Q: The target is a tail assembly chaperone E/41/14-like protein from Pseudomonadota, possibly one domain of it: METNMDTQNAFQHTLETPIQRGDQTISSITLRKPSVQTLRGLSLGSLVQMDVDSISKLLPRISSPTLTAGEIAALDPADLLALCAGISNFFLTRAQRESLPG

The starting design is a 76-residue minibinder: SDKIAALMFLNLMLKILEAVEDIDDKTRRRFVKYAMEYERHQKNEDHKRKIRKLADVRNKEELYDKVKEIIEELEQ

Structure prediction before any mutation:
Amino acid sequence: METNMDTQNAFQHTLETPIQRGDQTISSITLRKPSVQTLRGLSLGSLVQMDVDSISKLLPRISSPTLTAGEIAALDPADLLALCAGISNFFLTRAQRESLPG
Amino acid sequence: SDKIAALMFLNLMLKILEAVEDIDDKTRRRFVKYAMEYERHQKNEDHKRKIRKLADVRNKEELYDKVKEIIEELEQ
Repeated sequence: METNMDTQNAFQHTLETPIQRGDQTISSITLRKPSVQTLRGLSLGSLVQMDVDSISKLLPRISSPTLTAGEIAALDPADLLALCAGISNFFLTRAQRESLPG
Repeated sequence: SDKIAALMFLNLMLKILEAVEDIDDKTRRRFVKYAMEYERHQKNEDHKRKIRKLADVRNKEELYDKVKEIIEELEQ
């Protein structure tokens, strides 16, 4: 997993299973840190618990290229794991990450 | 880097495993690959040691059970 701890606003993931979109092949997804506007209508509690349905609703809002619901539903589970790991890092506050024994 | 981050990653893995009915061996190996990549970036040696136990799992059931076991060990 190529998650960069110093890059707090975006993270990039190379797909294990590229997404076919007609003639195009998507091999890489970039996620951007969600804003309060991006999270509108989503349960923060469910997102913190990494509920798959909630994550599936968030991904189209923050992914580049923008993933469709069908593409998300068909993701390799390992690609979903990697994308969700990137999302979880956006939700850790700097204080939570720095204040805990390491 | 810390216990909360490790628990979030492991619970994420558990949630995905619960959401899919089955995974093939290729997908299981990819899960383990990402767990080992995550482990390599951690600094807490106790957490690293526990997560490394995932390297030995041979099927979905072993992966699921081991993830649950490690979560319980970290929560103690």

Where do they meet?

A: Mainly on the target's helical stretch from Pro77 to Ala85, with Met50 and the acidic Glu16 and Asp76 nearby. The binder's first helix offers mostly hydrophobic side chains, and its second adds aromatic and basic ones. All structures and effects on binding here are computed estimates, not measurements.

Q: What do the binder replacements M8N and F31V do?

A: Predicted affinity increases greatly, and this variant becomes the parent, the design that further replacements build on. Binder Asn8 hydrogen-bonds to target Ser88, where methionine only packed. Val31 keeps target Pro77 and Ala78 but gives up Leu81. The pose shifts too, so neither replacement can take sole credit.

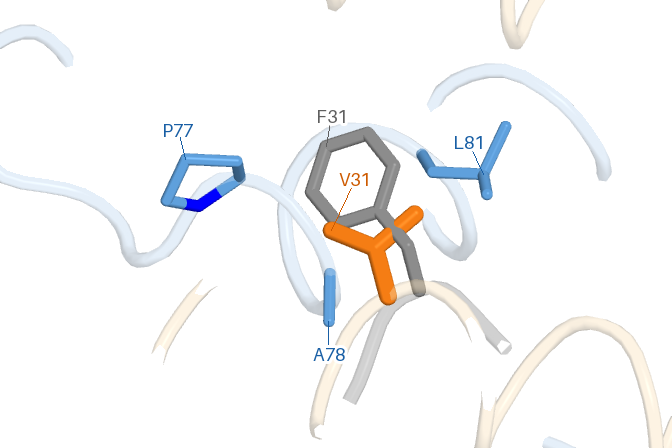
F31V beside target Pro77, Ala78 and Leu81, with the old side chain gray, the new one orange and the target's residues blue. The close-ups each come from a single predicted structure, whose polar contacts are dashed; a bond that most other predictions lack is treated as absent in the text.

Q: And I16V, A19H and T27S?

A: The variant scores above the parent and replaces it. Binder Val16 keeps isoleucine's contacts with target Pro77, Leu80 and Leu81. His19 rests on target Val52, which alanine only grazed, and Ser27 adds a hydrogen bond to target Asp76. Either gain could contribute.

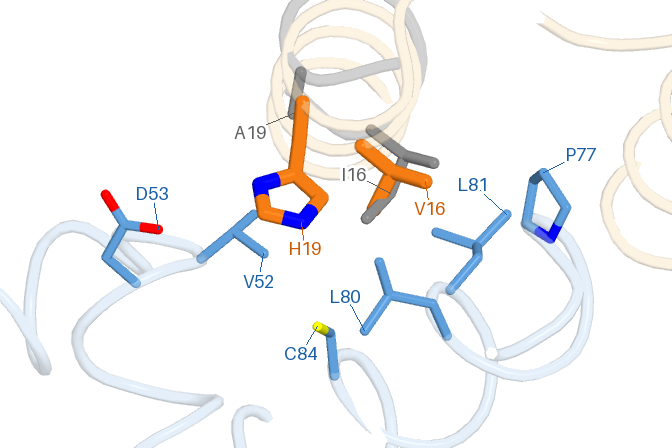
I16V and A19H among target Val52, Pro77, Leu80 and Leu81.

Q: What about M13S with V20I?

A: Predicted binding is much weaker. In the parent, binder Met13 covers target Leu81 and Val20 meets target Pro77. Serine may leave that hydrophobic patch bare, but the variant's placement is too uncertain to tell.

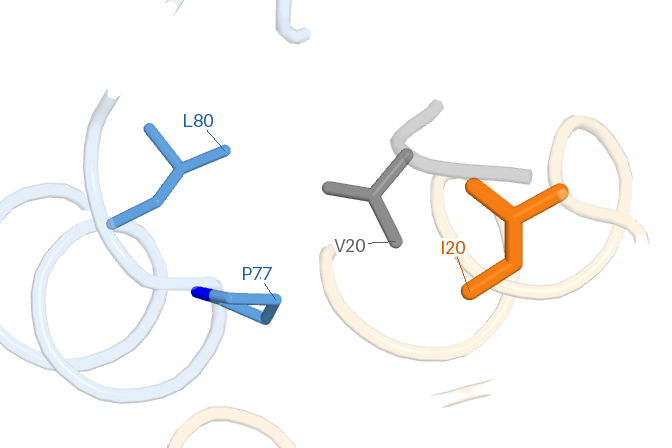
V20I, overlaid on the parent's pose, near target Pro77 and Leu80.

Q: F9Y and Y34M?

A: Predicted affinity is about level, so the parent stays. Binder Tyr9 settles against target Leu81 and Ala85, while Met34 leaves those two for target His13 and Glu16, keeping Ala82. The changes may offset each other.

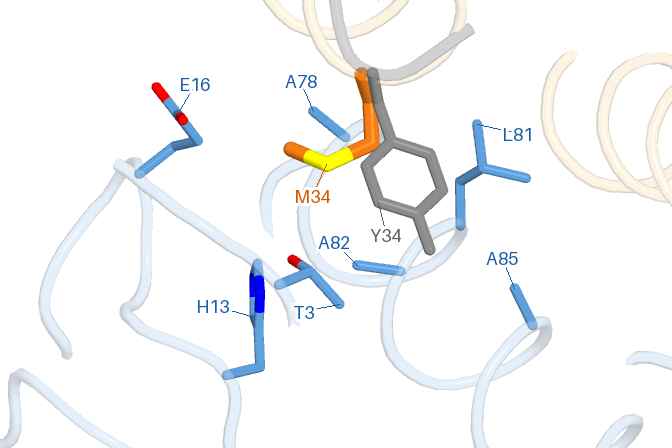
Y34M with target His13, Glu16, Leu81, Ala82 and Ala85.

Q: How do R30H and Y38I fare?

A: They are expected to make little difference and are not kept. Binder His30 trades arginine's salt bridge with target Asp76 for a hydrogen bond to target Glu16. Ile38 loses tyrosine's packing on target Leu100 and Pro101, suggesting that contact is dispensable.

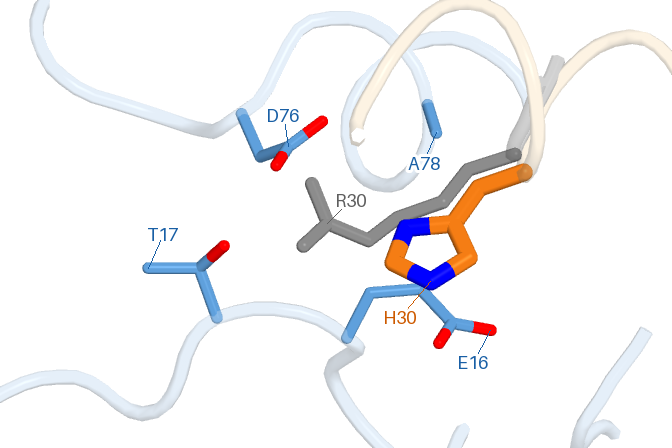
R30H near target Glu16, Asp76 and Ala78.

Q: Next, A5V, R30Q and E37V?

A: Predicted affinity decreases sharply, and no reliable pose emerges. Binder Ala5 and Glu37 only brush the target in the parent, so losing Arg30's salt bridge to target Asp76 is a plausible, unproven cause.

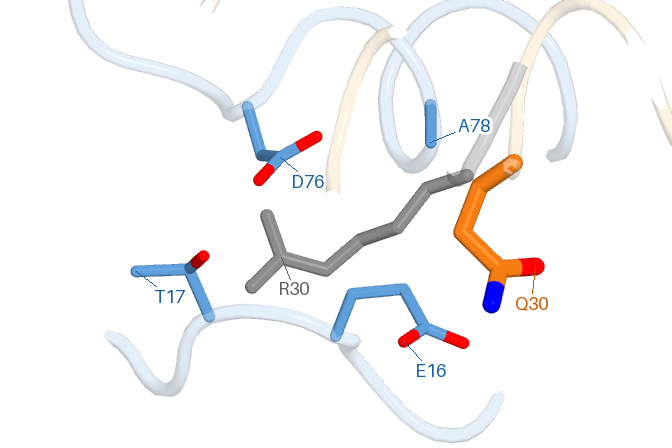
R30Q near target Glu16 and Asp76.

Q: What happens with K15G and R30S?

A: This variant scores below the parent. Glycine removes binder Lys15's hydrogen bond to the backbone of target Gln49 and its packing on Met50, and generally destabilizes helices. Target Asp76 loses both its salt bridge and its hydrogen bond from binder Ser27.

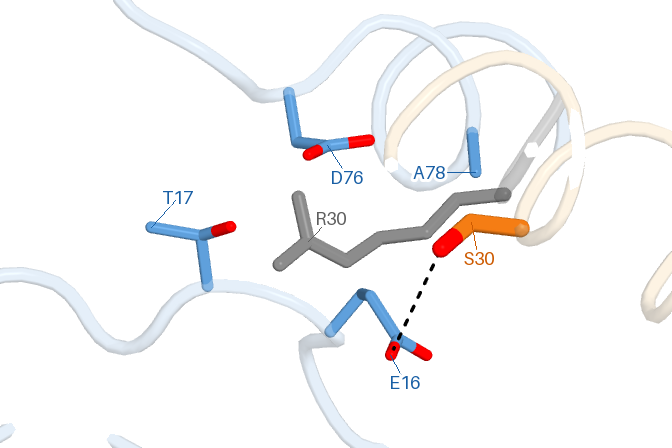
R30S with target Glu16 and Asp76.

Q: And Y34W with Y38D?

A: The pair is expected to hurt. Binder Trp34 keeps tyrosine's contacts and adds target Met1, while Asp38 has no steady partner. The pose shifts, perhaps to fit the larger ring, breaking binder Lys15's hydrogen bond and Lys33's salt bridge to target Glu16.

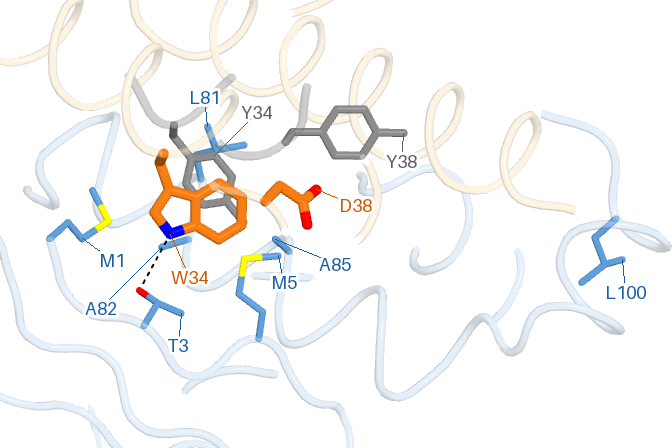
Y34W and Y38D with target Met1, Leu81, Ala82, Ala85 and Leu100.

Q: What of K15R, R30H and E37Y?

A: Predicted binding is essentially unchanged, and the parent stands. Binder Arg15 makes lysine's contacts, and Tyr37 hydrogen-bonds to the backbone of target Thr3. His30 hydrogen-bonds to target Glu16 and Asp76, apparently an adequate substitute for the salt bridge.

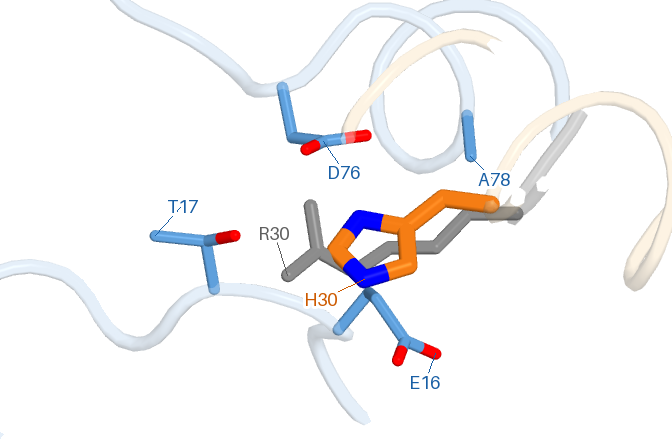
R30H beside target Glu16 and Asp76.

Q: I4V and V16G?

A: The variant scores far below the parent and cannot be placed with confidence. Binder Ile4 is peripheral, whereas Val16 sits against target Pro77, Leu80 and Leu81. Glycine there probably leaves a cavity and loosens the helix.

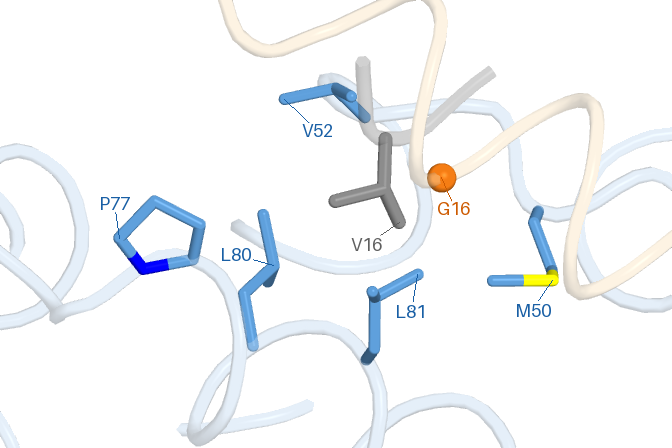
V16G facing target Pro77, Leu80 and Leu81.

Q: How about R30Q and K33E?

A: There is a large decrease in predicted affinity. The binder loses two salt bridges, from Arg30 to target Asp76 and from Lys33 to target Glu16. Replacing two positive charges with a neutral and a negative one likely suits this acidic edge poorly.

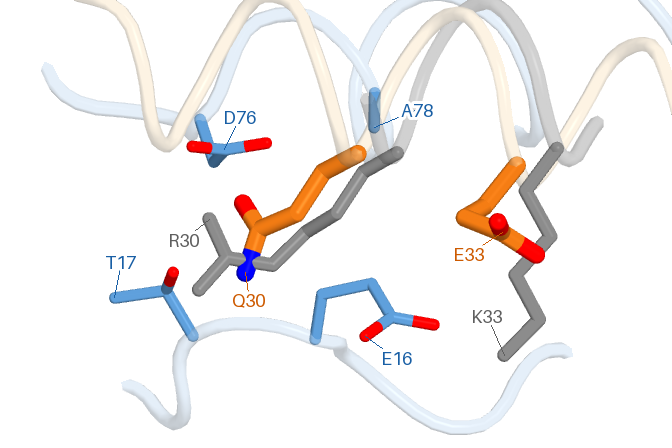
R30Q and K33E near target Glu16 and Asp76.

Q: And V16L with R30N?

A: These are expected to hurt considerably. Binder Leu16 swaps target Leu80 for Met50, and Asn30 meets target Asp76 with only a hydrogen bond. The pose shifts, and the binder's first helix loses contacts with target Gln49, Val52 and Cys84, so leucine's shape may fit badly.

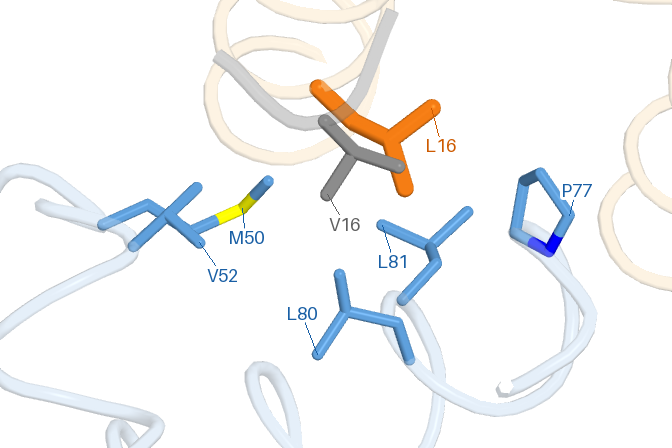
V16L among target Met50, Pro77, Leu80 and Leu81.

Q: What do V31M and K33R do?

A: Predicted binding is stronger, making this the new parent. Binder Met31 reaches target Leu81 as well as Pro77 and Ala78, perhaps because it is long yet more flexible than the original phenylalanine. Arg33 keeps the salt bridge to target Glu16, and Arg30 now joins it. Binder Phe9 also gains packing on target Leu81 and Ala85.

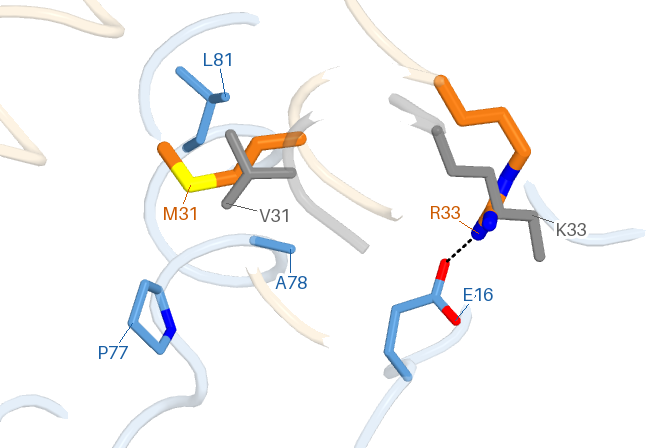
V31M and K33R with target Glu16, Pro77, Ala78 and Leu81.

Q: F9L and S27D?

A: Predicted affinity decreases steeply. Binder Leu9 fails to hold target Leu81 and Ala85 as the aromatic ring did. Asp27 puts a negative charge beside target Asp76, probably turning serine's hydrogen bond into a repulsion.

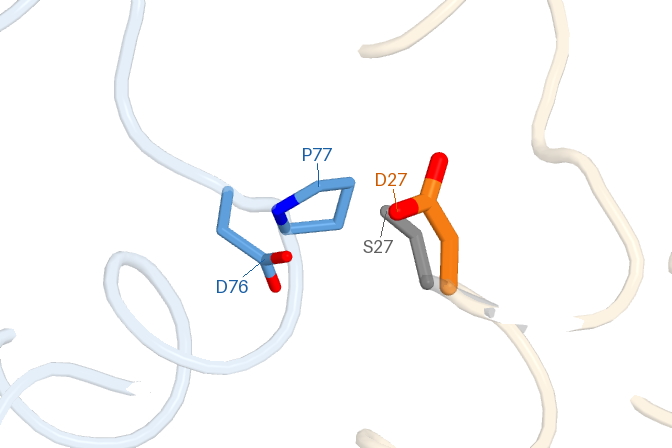
S27D next to target Asp76 and Pro77.

Q: What about L12R and Y34W?

A: Binding is predicted to be far weaker. Binder Arg12 hydrogen-bonds to target Ser88 but loses Leu81 and brings a charge into hydrophobic surroundings. Trp34 lacks tyrosine's hydrogen bond to target Glu16, and binder Phe9 loses its packing.

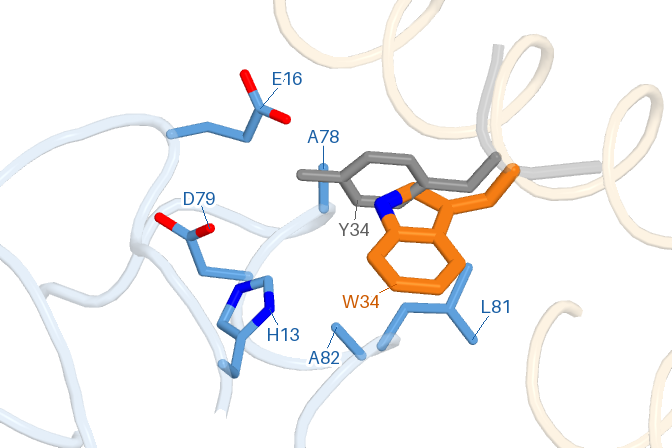
Y34W near target Glu16, Ala78, Leu81 and Ala82.

Q: And D2S, N8I and L74I?

A: Together they are expected to hurt. Binder positions 2 and 74 have no steady target contact before or after. Ile8 packs on target Leu92, which asparagine only skims in this parent, but binder Tyr34 loses target Glu16 and Ala78. The contacts do not reveal why.

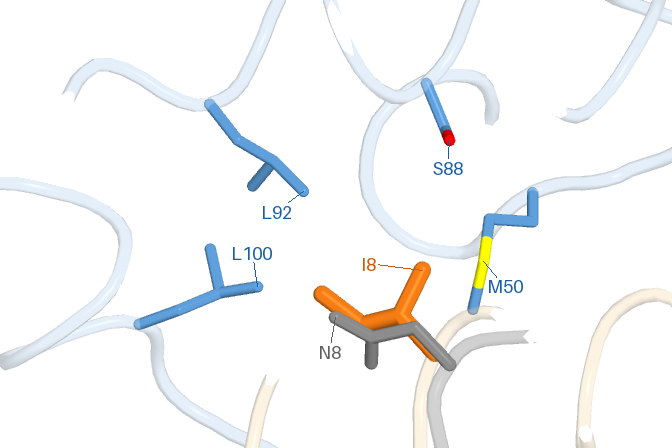
N8I with target Met50, Ser88 and Leu92.

Q: How do E21G, D46R and D65E compare?

A: They score about even with the parent and are left behind. None of these binder positions holds a lasting contact with the target, which would explain the indifference.

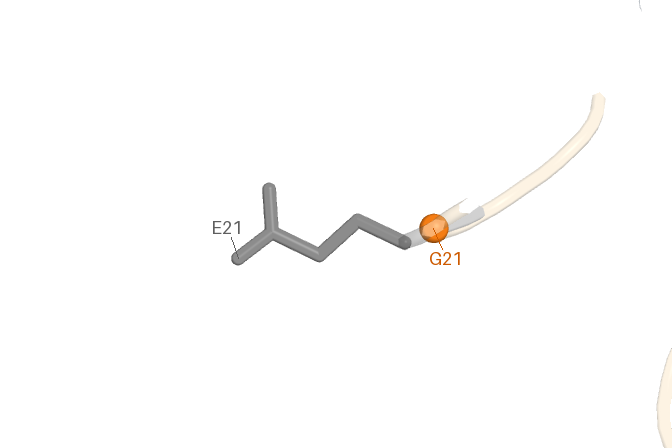
E21G, with no target residue close enough to draw.

Q: L12Y with Y34V?

A: Predicted affinity decreases greatly. Binder Tyr12 exchanges target Leu81 for Ser88 and may be too bulky for leucine's place. Val34 packs on target Ala78, Leu81 and Ala82 but has no hydroxyl to offer Glu16.

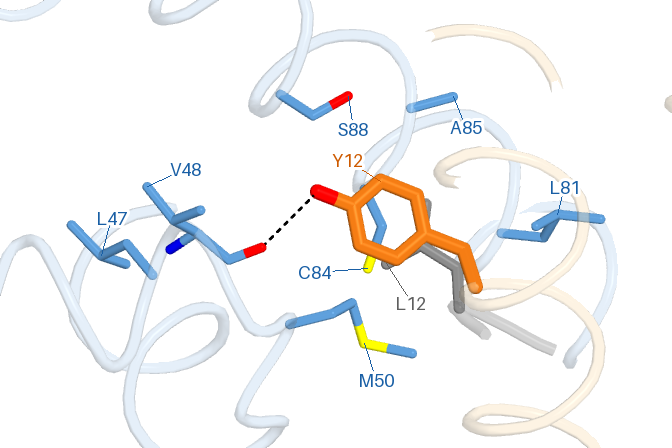
L12Y among target Met50, Leu81, Cys84, Ala85 and Ser88.

Q: And N8W with F9M?

A: The variant scores below the parent. Binder Trp8 spreads over target Met50, Ala85, Ser88 and Leu92, but Met9 hardly reaches target Leu81 and Ala85, and binder Tyr34 again loses its bond to target Glu16. The added packing seemingly cannot make up for those losses.

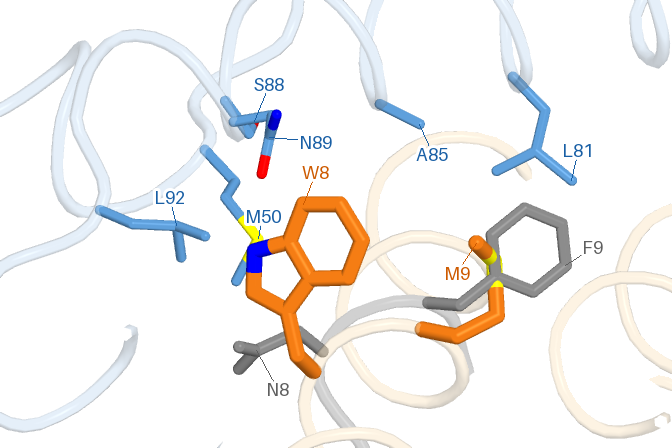
N8W and F9M with target Met50, Leu81, Ala85, Ser88 and Leu92.

Q: Which design comes out best overall?

A: The parent formed by V31M and K33R. Relative to the start it carries M8N, I16V, A19H, T27S, F31M and K33R, with much stronger predicted binding and a confidently modelled interface. Its sequence is: SDKIAALNFLNLMLKVLEHVEDIDDKSRRRMVRYAMEYERHQKNEDHKRKIRKLADVRNKEELYDKVKEIIEELEQ

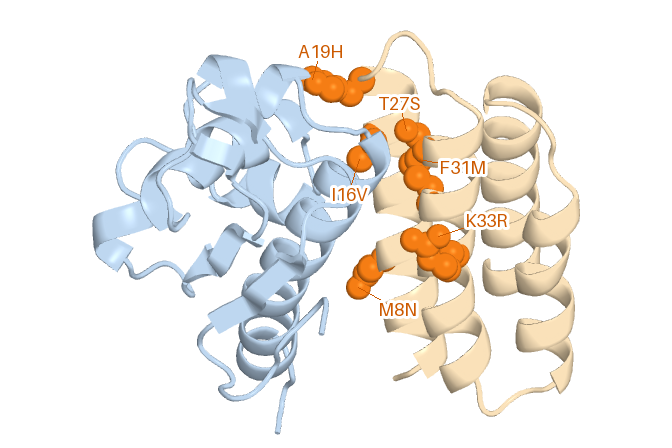
The final complex, with the target pale blue, the binder pale orange and side chains that differ from the start as orange spheres.

Q: What does this target want from a binder?

A: The predictions favor close hydrophobic packing around target Leu81 and Pro77, though every variant combines replacements, so single-position preferences are inferences. On the binder, that means an aromatic ring at 9, leucine at 12, compact valine at 16 and methionine at 13 and 31. Val20 and Ile23 complete the cover of target Pro77, and His19 reaches target Val52.

For target Glu16 and Asp76, they favor hydrogen-bond donors and positive charge on the binder: serine at 27, arginine at 30 and 33, and tyrosine at 34. Histidine at 30 and methionine at 34 appear tolerated in an earlier parent.

They disfavor acids at binder positions 27 and 33, glutamine, asparagine or serine at 30, glycine at 15 or 16, leucine at 16, charge or extra bulk at 12, tryptophan or valine at 34, and large hydrophobic side chains in place of Asn8.